# Mutating a nanobody against a GntR-family regulator

The starting design was a 119-residue nanobody directed at a GntR-family transcriptional regulator from the Bacteroidota/Chlorobiota group. Every structure and outcome here was computed rather than measured.

Target: MEEITQPIPKYYQIYKKLLKQIRSGKFEEFDRFYSDTELVEKYDVSRGTIREAVKLLIQQGYIVREQGKGTFVTSPTIEQDSDKLMGFTELMVKHDIEPSAKVIEREVVDAPLDLKGLMDLEDETRMVRIVRIRYGNEEPLIIEQSYFVYDLFQPIYEMDLEANSIYELLYKYTDTRLGEARQRITAVNAEKEEADLLNVDTGAPLLLMKRLIKTKEGNYFQYSEDLYRSDRINFTTTTKPYENSHDNHGLPLELRDQSW

Starting nanobody: QVKLQESGGGLVQPGGSLRLSCASSVPISSFRAMGWYRQAPGKQRELVAGIADDGYTFYADSVKGRFTISRDDAKNTVFLQMNSLTTEDTAVYYCNADATTFLRYDNYWGQGTQVTVSS

This is the structural model for those sequences.
Amino acid sequence: MEEITQPIPKYYQIYKKLLKQIRSGKFEEFDRFYSDTELVEKYDVSRGTIREAVKLLIQQGYIVREQGKGTFVTSPTIEQDSDKLMGFTELMVKHDIEPSAKVIEREVVDAPLDLKGLMDLEDETRMVRIVRIRYGNEEPLIIEQSYFVYDLFQPIYEMDLEANSIYELLYKYTDTRLGEARQRITAVNAEKEEADLLNVDTGAPLLLMKRLIKTKEGNYFQYSEDLYRSDRINFTTTTKPYENSHDNHGLPLELRDQSW
Amino acid sequence: QVKLQESGGGLVQPGGSLRLSCASSVPISSFRAMGWYRQAPGKQRELVAGIADDGYTFYADSVKGRFTISRDDAKNTVFLQMNSLTTEDTAVYYCNADATTFLRYDNYWGQGTQVTVSS
């Protein structure tokens, strides 16, 4: 008898319910979490089922056991340094998180209308459009939509983009080297489809990261729009005081409005 | 189904002006970008002008300074004002709308409108 489909396991249902409580603001960071005994009573399931759900919460970093003290809620936020162009795989490895990916779309397209202007592309320019969902410890974290200049991307186009970092493949199999990138971050609300893919509620806050990336030679290579779960990934930067910049009525010159 | 309808083409003398319109069956605020392409006989289709959803405009070098693209979201219409026309501007002009989302690459094209510049 073949098993064609199975229902969602009970431990995973419990895990999802507990995670929802943690995310809802019911707990402050470092609040005491339920004991296994309390959870067995609360959900009327076997102790084995509770242990599996709790193990998953610990593995994902939402709770921690302190020997002799109990179980406590934590906030597993991944810090991304916005001053460096770092790929997702490298970010996950830096934080001891197992990266994975699912390719939703991979196609060669004519350069999008607005990208022709933004990236100063010739009319015939083809681009590779790739949409991936990025996972950390099997939890969805990012939806990436990226456009690459076809001629520069083509040597790696047929490679396994679920198992490999695109930037590592470019470094290893092409002469393309990344240079300056410009980034813009905006808060957005998850639309229904995005929420389903990221396993968040519709309307949940996301960070939209737009990146415009040049090669070391100064040619435009990549444009991307990435949706980050704001409850899992923070962007950080280090800034310095604005020097010698009180010449126009006290407003620093470099703080004036810039075009994208 | 998104439909784009161009209008405003026709015959004009060199130095003259025309204004093309592209009406959309859906709100143009939903598009990533809209623009105009043209194809002269025996030539490849080329970008003329575009306008992004944030208002950023861009033009082919051959028309810069002579053509102006604009949009009216209330009328669901994009316009191309063409001034100082020359015989080299003779072509079929096509409206394009980029409706690409995170999950799907989508582009829509109008049927085209003929612009003929001759004395």
């Amino acid at each position: 008898m073949e098993e064609i489909t199975q229902p969602i396991p009970k431990y995973y249902q419990i895990y999802k319910k507990l995670l929802k409580q943690i995310r809802s603001g019911k707990f402050e960071e470092f609040d005491r979490f339920y004991s296994d005994t309390e959870l067995v009573e609360k959900y009327d399931v076997s102790r084995g089922t509770i242990r599996e759900a709790v193990k998953l919460l610990i593995q994902q970093g939402y709770i921690v056991r302190e020997q002799g003290k109990g179980t406590f809620v934590t906030s597993p936020t991944i810090e991304q340094d916005s001053d460096k162009l770092m790929g997702f795989t490298e970010l996950m490895v830096k934080h001891d998180i197992e990266p994975s990916a699912k390719v939703i779309e991979r196609e060669v397209v004519d350069a999008p209308l607005d990208l022709k202007g933004l990236m100063d592309l010739e009319d015939e320019t083809r681009m590779v459009r790739i949409v991936r969902i990025r996972y950390g410890n099997e939890e969805p974290l990012i939806i990436e939509q990226s456009y690459f200049v076809y001629d520069l991307f083509q040597p790696i186009y047929e490679m396994d983009l679920e198992a490999n970092s695109i930037y590592e493949l470019l470094y290893k199999y092409t002469d393309t080297r990344l240079g300056e990138a410009r980034q813009r971050i905006t808060a957005v609300n998850a639309e229904k489809e995005e929420a389903d893919l990221l396993n968040v509620d519709t309307g949940a806050p996301l960070l939209l990261m737009k990146r415009l990336i040049k090669t070391k030679e100064g040619n435009y290579f990549q444009y991307s729009e990435d949706l980050y779960r704001s409850d899992r990934i923070n962007f950080t930067t280090t800034t310095k005081p604005y020097e010698n910049s009180h010449d126009n009525h006290g407003l620093p010159l470099e703080l004036r409005d810039q075009s994208w | 189904q998104v439909k784009l309808q161009e209008s405003g083409g026709g015959l004009v003398q060199p130095g003259g002006s025309l204004r093309l319109s592209c009406a959309s069956s859906v709100p143009i605020s939903s598009f990533r970008a809209m623009g105009w392409y043209r194809q002269a006989p025996g030539k490849q289709r080329e970008l003329v002008a575009g306008i992004a959803d944030d208002g950023y405009t861009f033009y082919a070098d051959s028309v810069k300074g002579r053509f102006t693209i604009s949009r009216d979201d209330a009328k669901n219409t994009v316009f191309l004002q063409m001034n100082s026309l020359t015989t080299e501007d003779t072509a079929v002009y096509y409206c394009n709308a980029d409706a690409t989302t995170f999950l799907r690459y989508d582009n829509y094209w109008g049927q085209g409108t003929q612009v003929t510049v001759s004395s």

Residues are numbered sequentially along each chain, without an antibody scheme.

The nanobody sat over the target helix spanning Leu113 to Leu118. Its Ala33, Tyr37, Leu47 and Phe58 gathered around target Leu113, while its Arg32 formed salt bridges with target Asp114 and Glu225. In CDR3, Asp98 lay near the like charge of target Asp114. Further along that loop, Phe102 and Tyr105 rested on the target's strands, and Leu103 reached a second helix at Glu193 and Leu197.

Each design was made from, and compared with, the best so far, called the reference.

## 1. T101D

For the T101D variant, the predicted strength of binding shrank. Thr101 in CDR3 had used its backbone to hydrogen bond with target Arg129. The mutant could not be placed reliably, so its contacts offered no explanation, although extra negative charge may have been unwelcome at this acidic site. The starting design remained the reference.

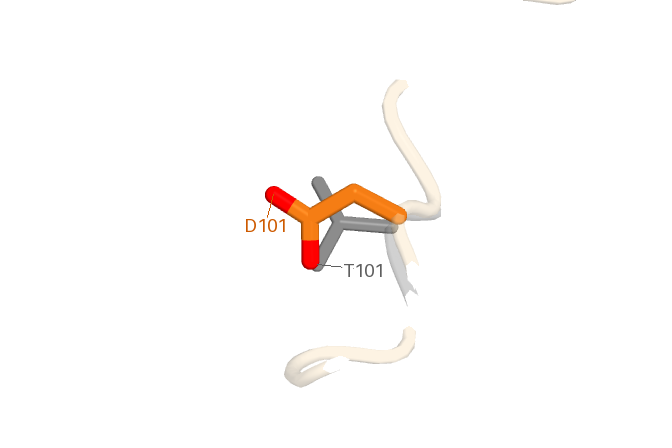
Close-up of T101D, old side chain gray and new orange, with no target residue (blue in later views) near enough to be drawn. In every panel, a dashed line is a polar contact in that particular model; only those that persist from model to model count as bonds in the text.

## 2. Y56R+D98N+F102R

The Y56R+D98N+F102R variant showed better predicted binding and became the reference. Asn98 removed a negative charge beside target Asp114 and hydrogen bonded to the backbone of Leu113. Where binder Phe102 had lain against the strands, Arg102 kept contact with target Leu227 and extended to form salt bridges with Glu191 and Glu194. Position 56 in CDR2 only grazed the target before and after. Improved charge complementarity was a plausible cause, but no single mutation could be credited.

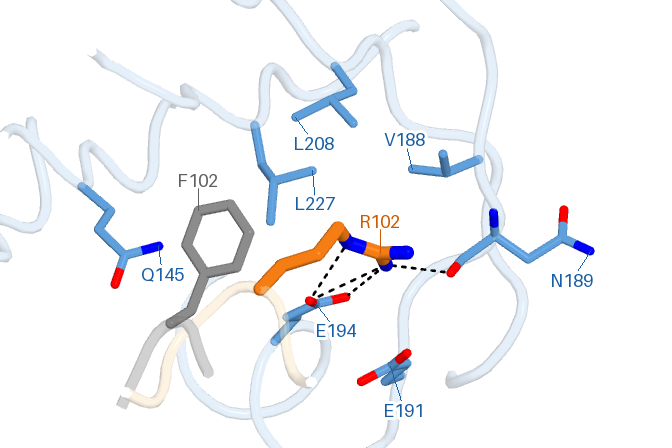
F102R with target Gln145, Val188, Asn189, Glu191, Glu194, Leu208 and Leu227.

## 3. R56L+R102S+Y105F

When the binder took on R56L+R102S+Y105F, its modelled engagement with the target was severely impaired. Ser102 hydrogen bonded to target Glu194 but could not replace the arginine's salt bridges or its reach. Phe105, lacking a hydroxyl, lost the hydrogen bond to the backbone of target Asp110, and Leu56 found no lasting partner. I suspected the lost salt bridges most, though the three effects could not be separated.

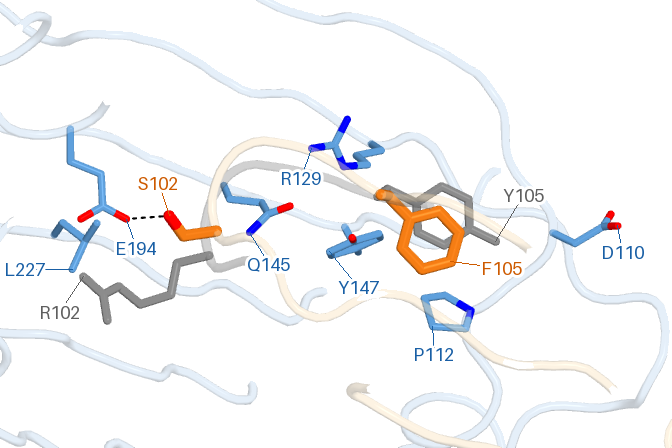
R102S and Y105F among target residues including Asp110, Pro112, Arg129 and Glu194.

## 4. A52L

In mutant A52L, predicted target binding was greatly enhanced. Ala52 in CDR2 had scarcely reached target Asp114, whereas leucine lay against Asp114, Gly117 and Leu118. A glycine leaves a hollow on a helix surface, and the larger hydrophobic side chain probably filled it. This design became the reference, carrying A52L along with Y56R+D98N+F102R.

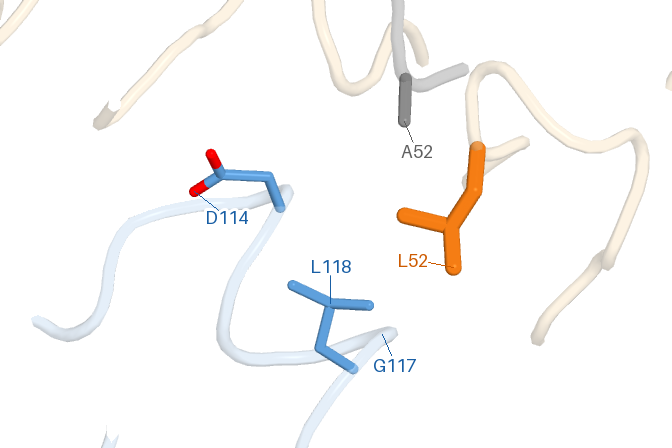
A52L with target Asp114, Gly117 and Leu118.

## 5. T100Y

Computed against the reference, T100Y was negative for binding. Thr100 in CDR3 had nestled among target Pro112, Asp114 and Tyr147, holding Asp114 through both backbone and side-chain hydrogen bonds. Tyrosine kept a side-chain bond but lost the backbone bond and the Pro112 contact. The ring seemed too bulky for that close approach, and a new salt bridge from binder Arg104 to target Glu193 did not compensate.

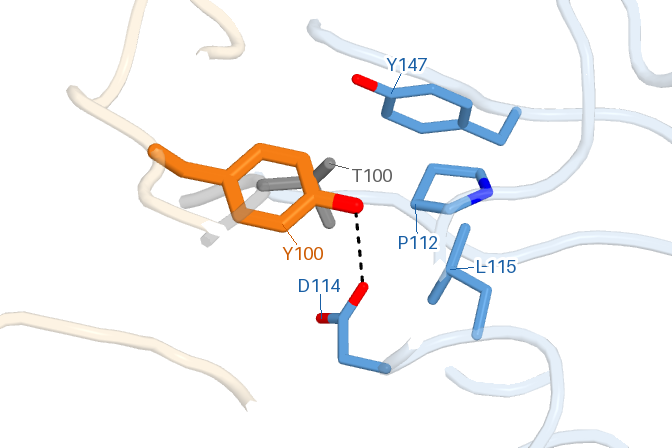
T100Y with target Pro112, Asp114, Leu115 and Tyr147.

## 6. T101V

For the T101V variant, the predicted strength of binding persisted at about the same level. In the reference, binder Thr101 hydrogen bonded to target Glu225; the similarly sized valine merely brushed Gln145 and Glu225. That bond apparently contributed little net benefit, perhaps because water could satisfy the same groups. The reference kept its threonine.

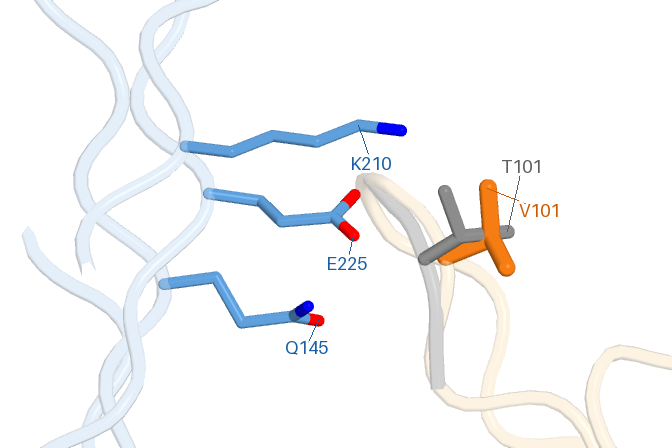
T101V with target Gln145, Lys210 and Glu225.

## 7. F58I

The F58I variant showed poorer predicted binding. Phe58 in CDR2 had spread across target Leu113, Lys116 and Gly117, while isoleucine reached only Gly117. Binder Tyr37 and Asn98 also lost their packing against Leu113, although binder Leu47 gained some. A broad, flat ring probably covered this face of the helix better than a branched chain could.

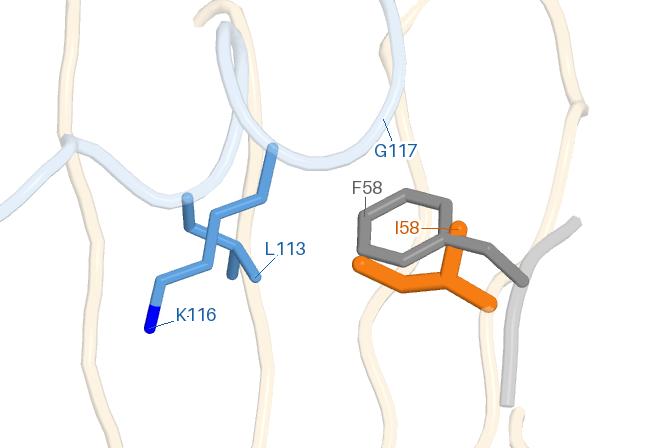
F58I with target Leu113, Lys116 and Gly117.

## 8. L52I+N96Q+N98E

With L52I+N96Q+N98E, the binder's expected engagement with the target was badly impaired. Ile52 retained target Asp114 but lost Gly117 and Leu118. In CDR3, Gln96 only skimmed target Leu113, against which asparagine had packed, and Glu98 returned a negative charge to the vicinity of Asp114. Looser packing and repulsion could both have contributed.

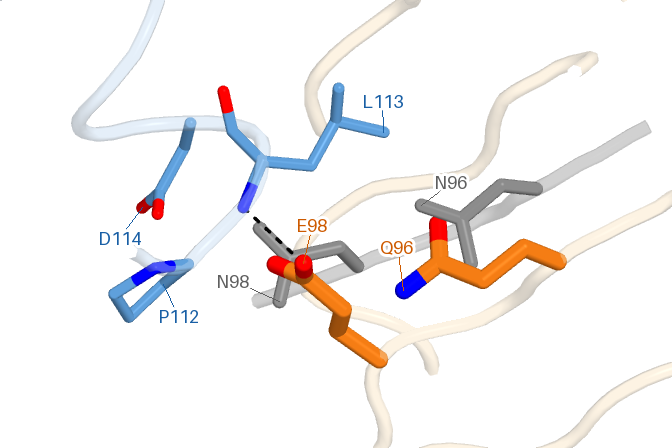
N98E and N96Q with target Pro112, Leu113 and Asp114.

## 9. R56L

In mutant R56L, modelled target binding was diminished. Although Arg56 had made little contact when introduced, in the current reference it leaned on the target's terminal Trp260 and hydrogen bonded to its backbone. Leucine lost both interactions and only grazed Gly117. With no other contacts changing, the arginine's length and polar tip were the likely advantage.

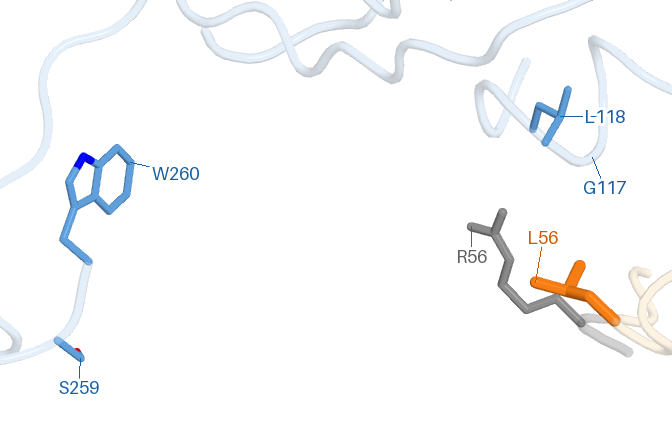
R56L with target Gly117, Leu118, Ser259 and Trp260.

## 10. N98Q

Compared with the reference, N98Q came out negative for computed binding. Binder Asn98 had packed against target Leu113 and Asp114 and bonded to the latter's backbone. Glutamine made more hydrogen bonds of its own, but nearby binder Thr100 lost both bonds to Asp114 and its contact with Pro112. One extra methylene seemed enough to displace a useful neighbour.

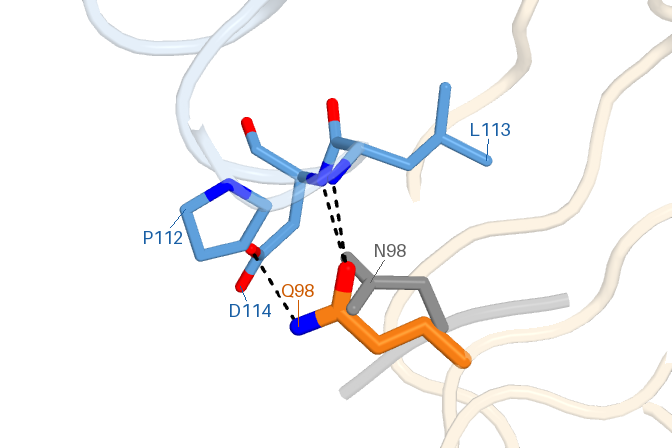
N98Q with target Pro112, Leu113 and Asp114.

## 11. A33W+G35V+N96W

For the A33W+G35V+N96W variant, the predicted strength of binding shrank sharply. Ala33 in CDR1 and Asn96 in CDR3 had packed against target Leu113, with binder Gly35 just within reach of it. No dependable binding arrangement emerged for the mutant, so there were no new contacts to inspect. Enlarging all three residues may simply have left Leu113 no room.

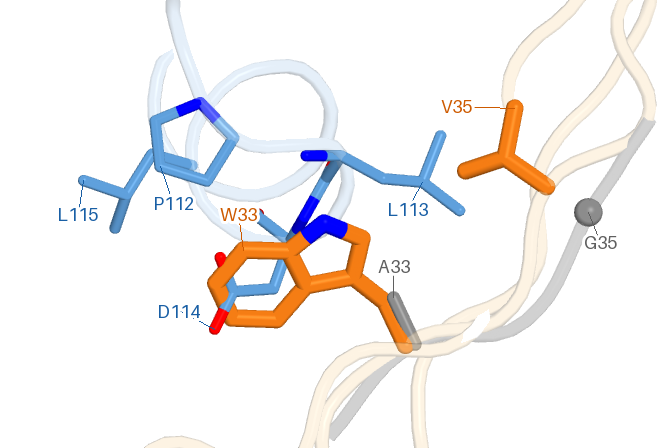
A33W and G35V laid onto the earlier design's pose, with target Pro112, Leu113, Asp114 and Leu115.

## 12. N98Y

The N98Y variant showed much poorer predicted binding. Tyrosine lay against target Pro112 and Asp114 but gave up the asparagine's Leu113 contact and its bond to the Asp114 backbone. As with glutamine, binder Thr100 lost its hold on Pro112 and Asp114. The ring probably caused similar crowding without supplying hydrogen bonds in return.

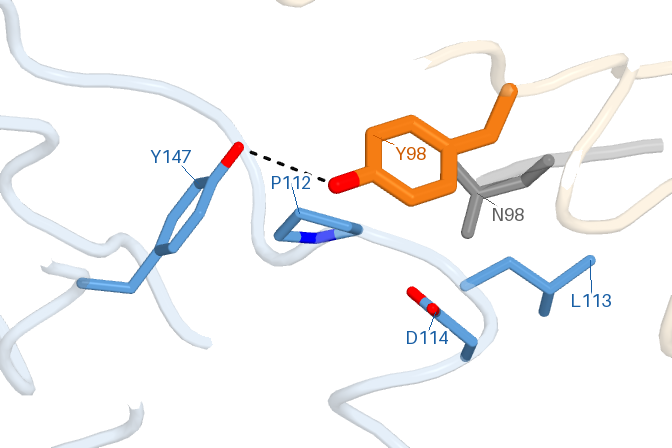
N98Y with target Pro112, Leu113, Asp114 and Tyr147.

## 13. G35S+N96K+T100S

When the binder took on G35S+N96K+T100S, its predicted engagement was heavily impaired. Positions 35 and 96 had bordered target Leu113, and position 100 had held Asp114, but none of the replacements kept a stable contact. Binder Arg32 also lost its salt bridge to target Glu225. Serine retained a hydroxyl at position 100, so its detachment could have reflected either the missing methyl or disruption from the other mutations.

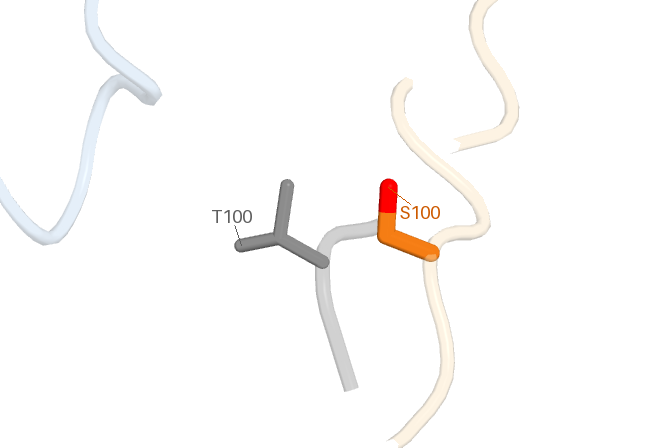
T100S with the old binder laid onto the new pose and no target residue near enough to be drawn.

## 14. L52A+N98D+R102W

Computed against the reference, L52A+N98D+R102W was negative for binding, and the nanobody shifted on the target. Ala52 surrendered the packing against target Gly117 and Leu118, and Asp98 again faced the like charge of Asp114. Trp102 made broad contacts, including target Ile143, Gln145 and Leu227, and hydrogen bonded to Glu194, but lacked the salt bridges. The two reversions obscured whether tryptophan itself helped or hurt.

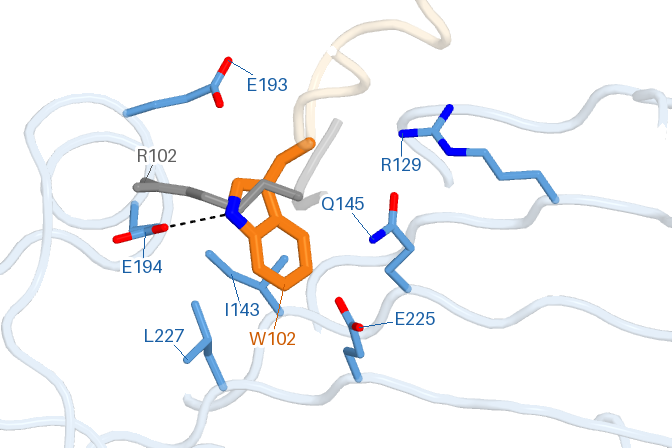
R102W with the old binder laid onto the new pose, among target residues including Ile143, Gln145, Glu193, Glu194 and Leu227.

## What this target wants from a binder

The best design overall was design 4, A52L+Y56R+D98N+F102R. It was predicted to bind far better than the start, with a confidently modelled interface.

Final nanobody: QVKLQESGGGLVQPGGSLRLSCASSVPISSFRAMGWYRQAPGKQRELVAGILDDGRTFYADSVKGRFTISRDDAKNTVFLQMNSLTTEDTAVYYCNANATTRLRYDNYWGQGTQVTVSS

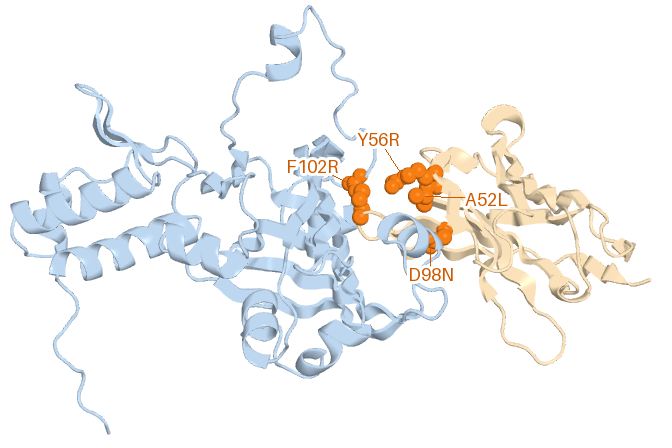
The whole final complex, target pale blue and binder pale orange, with side chains that differ from the start as orange spheres.

The predictions favored a close fit around the target helix from Leu113 to Leu118. On the binder, that meant leucine at 52, the clearest single gain, and an aromatic ring at 58. They also favored compact, neutral hydrogen-bonding residues beside target Asp114, namely Asn98 and Thr100.

Around that core, the preferred binder offered arginines: Arg32 toward target Asp114 and Glu225, Arg102 toward Glu191 and Glu194, and Arg56 toward Trp260. Of these, only Arg56 was tested alone. Binder position 101 accepted either threonine or valine.

The predictions argued against larger residues at binder positions 98 and 100, and against aspartate at 101. Less directly, because the mutations came in groups, they discouraged acids at 98 and added bulk at 33, 35 and 96 around target Leu113. Extra hydrogen bonds brought no predicted gain when a neighbouring residue lost its own.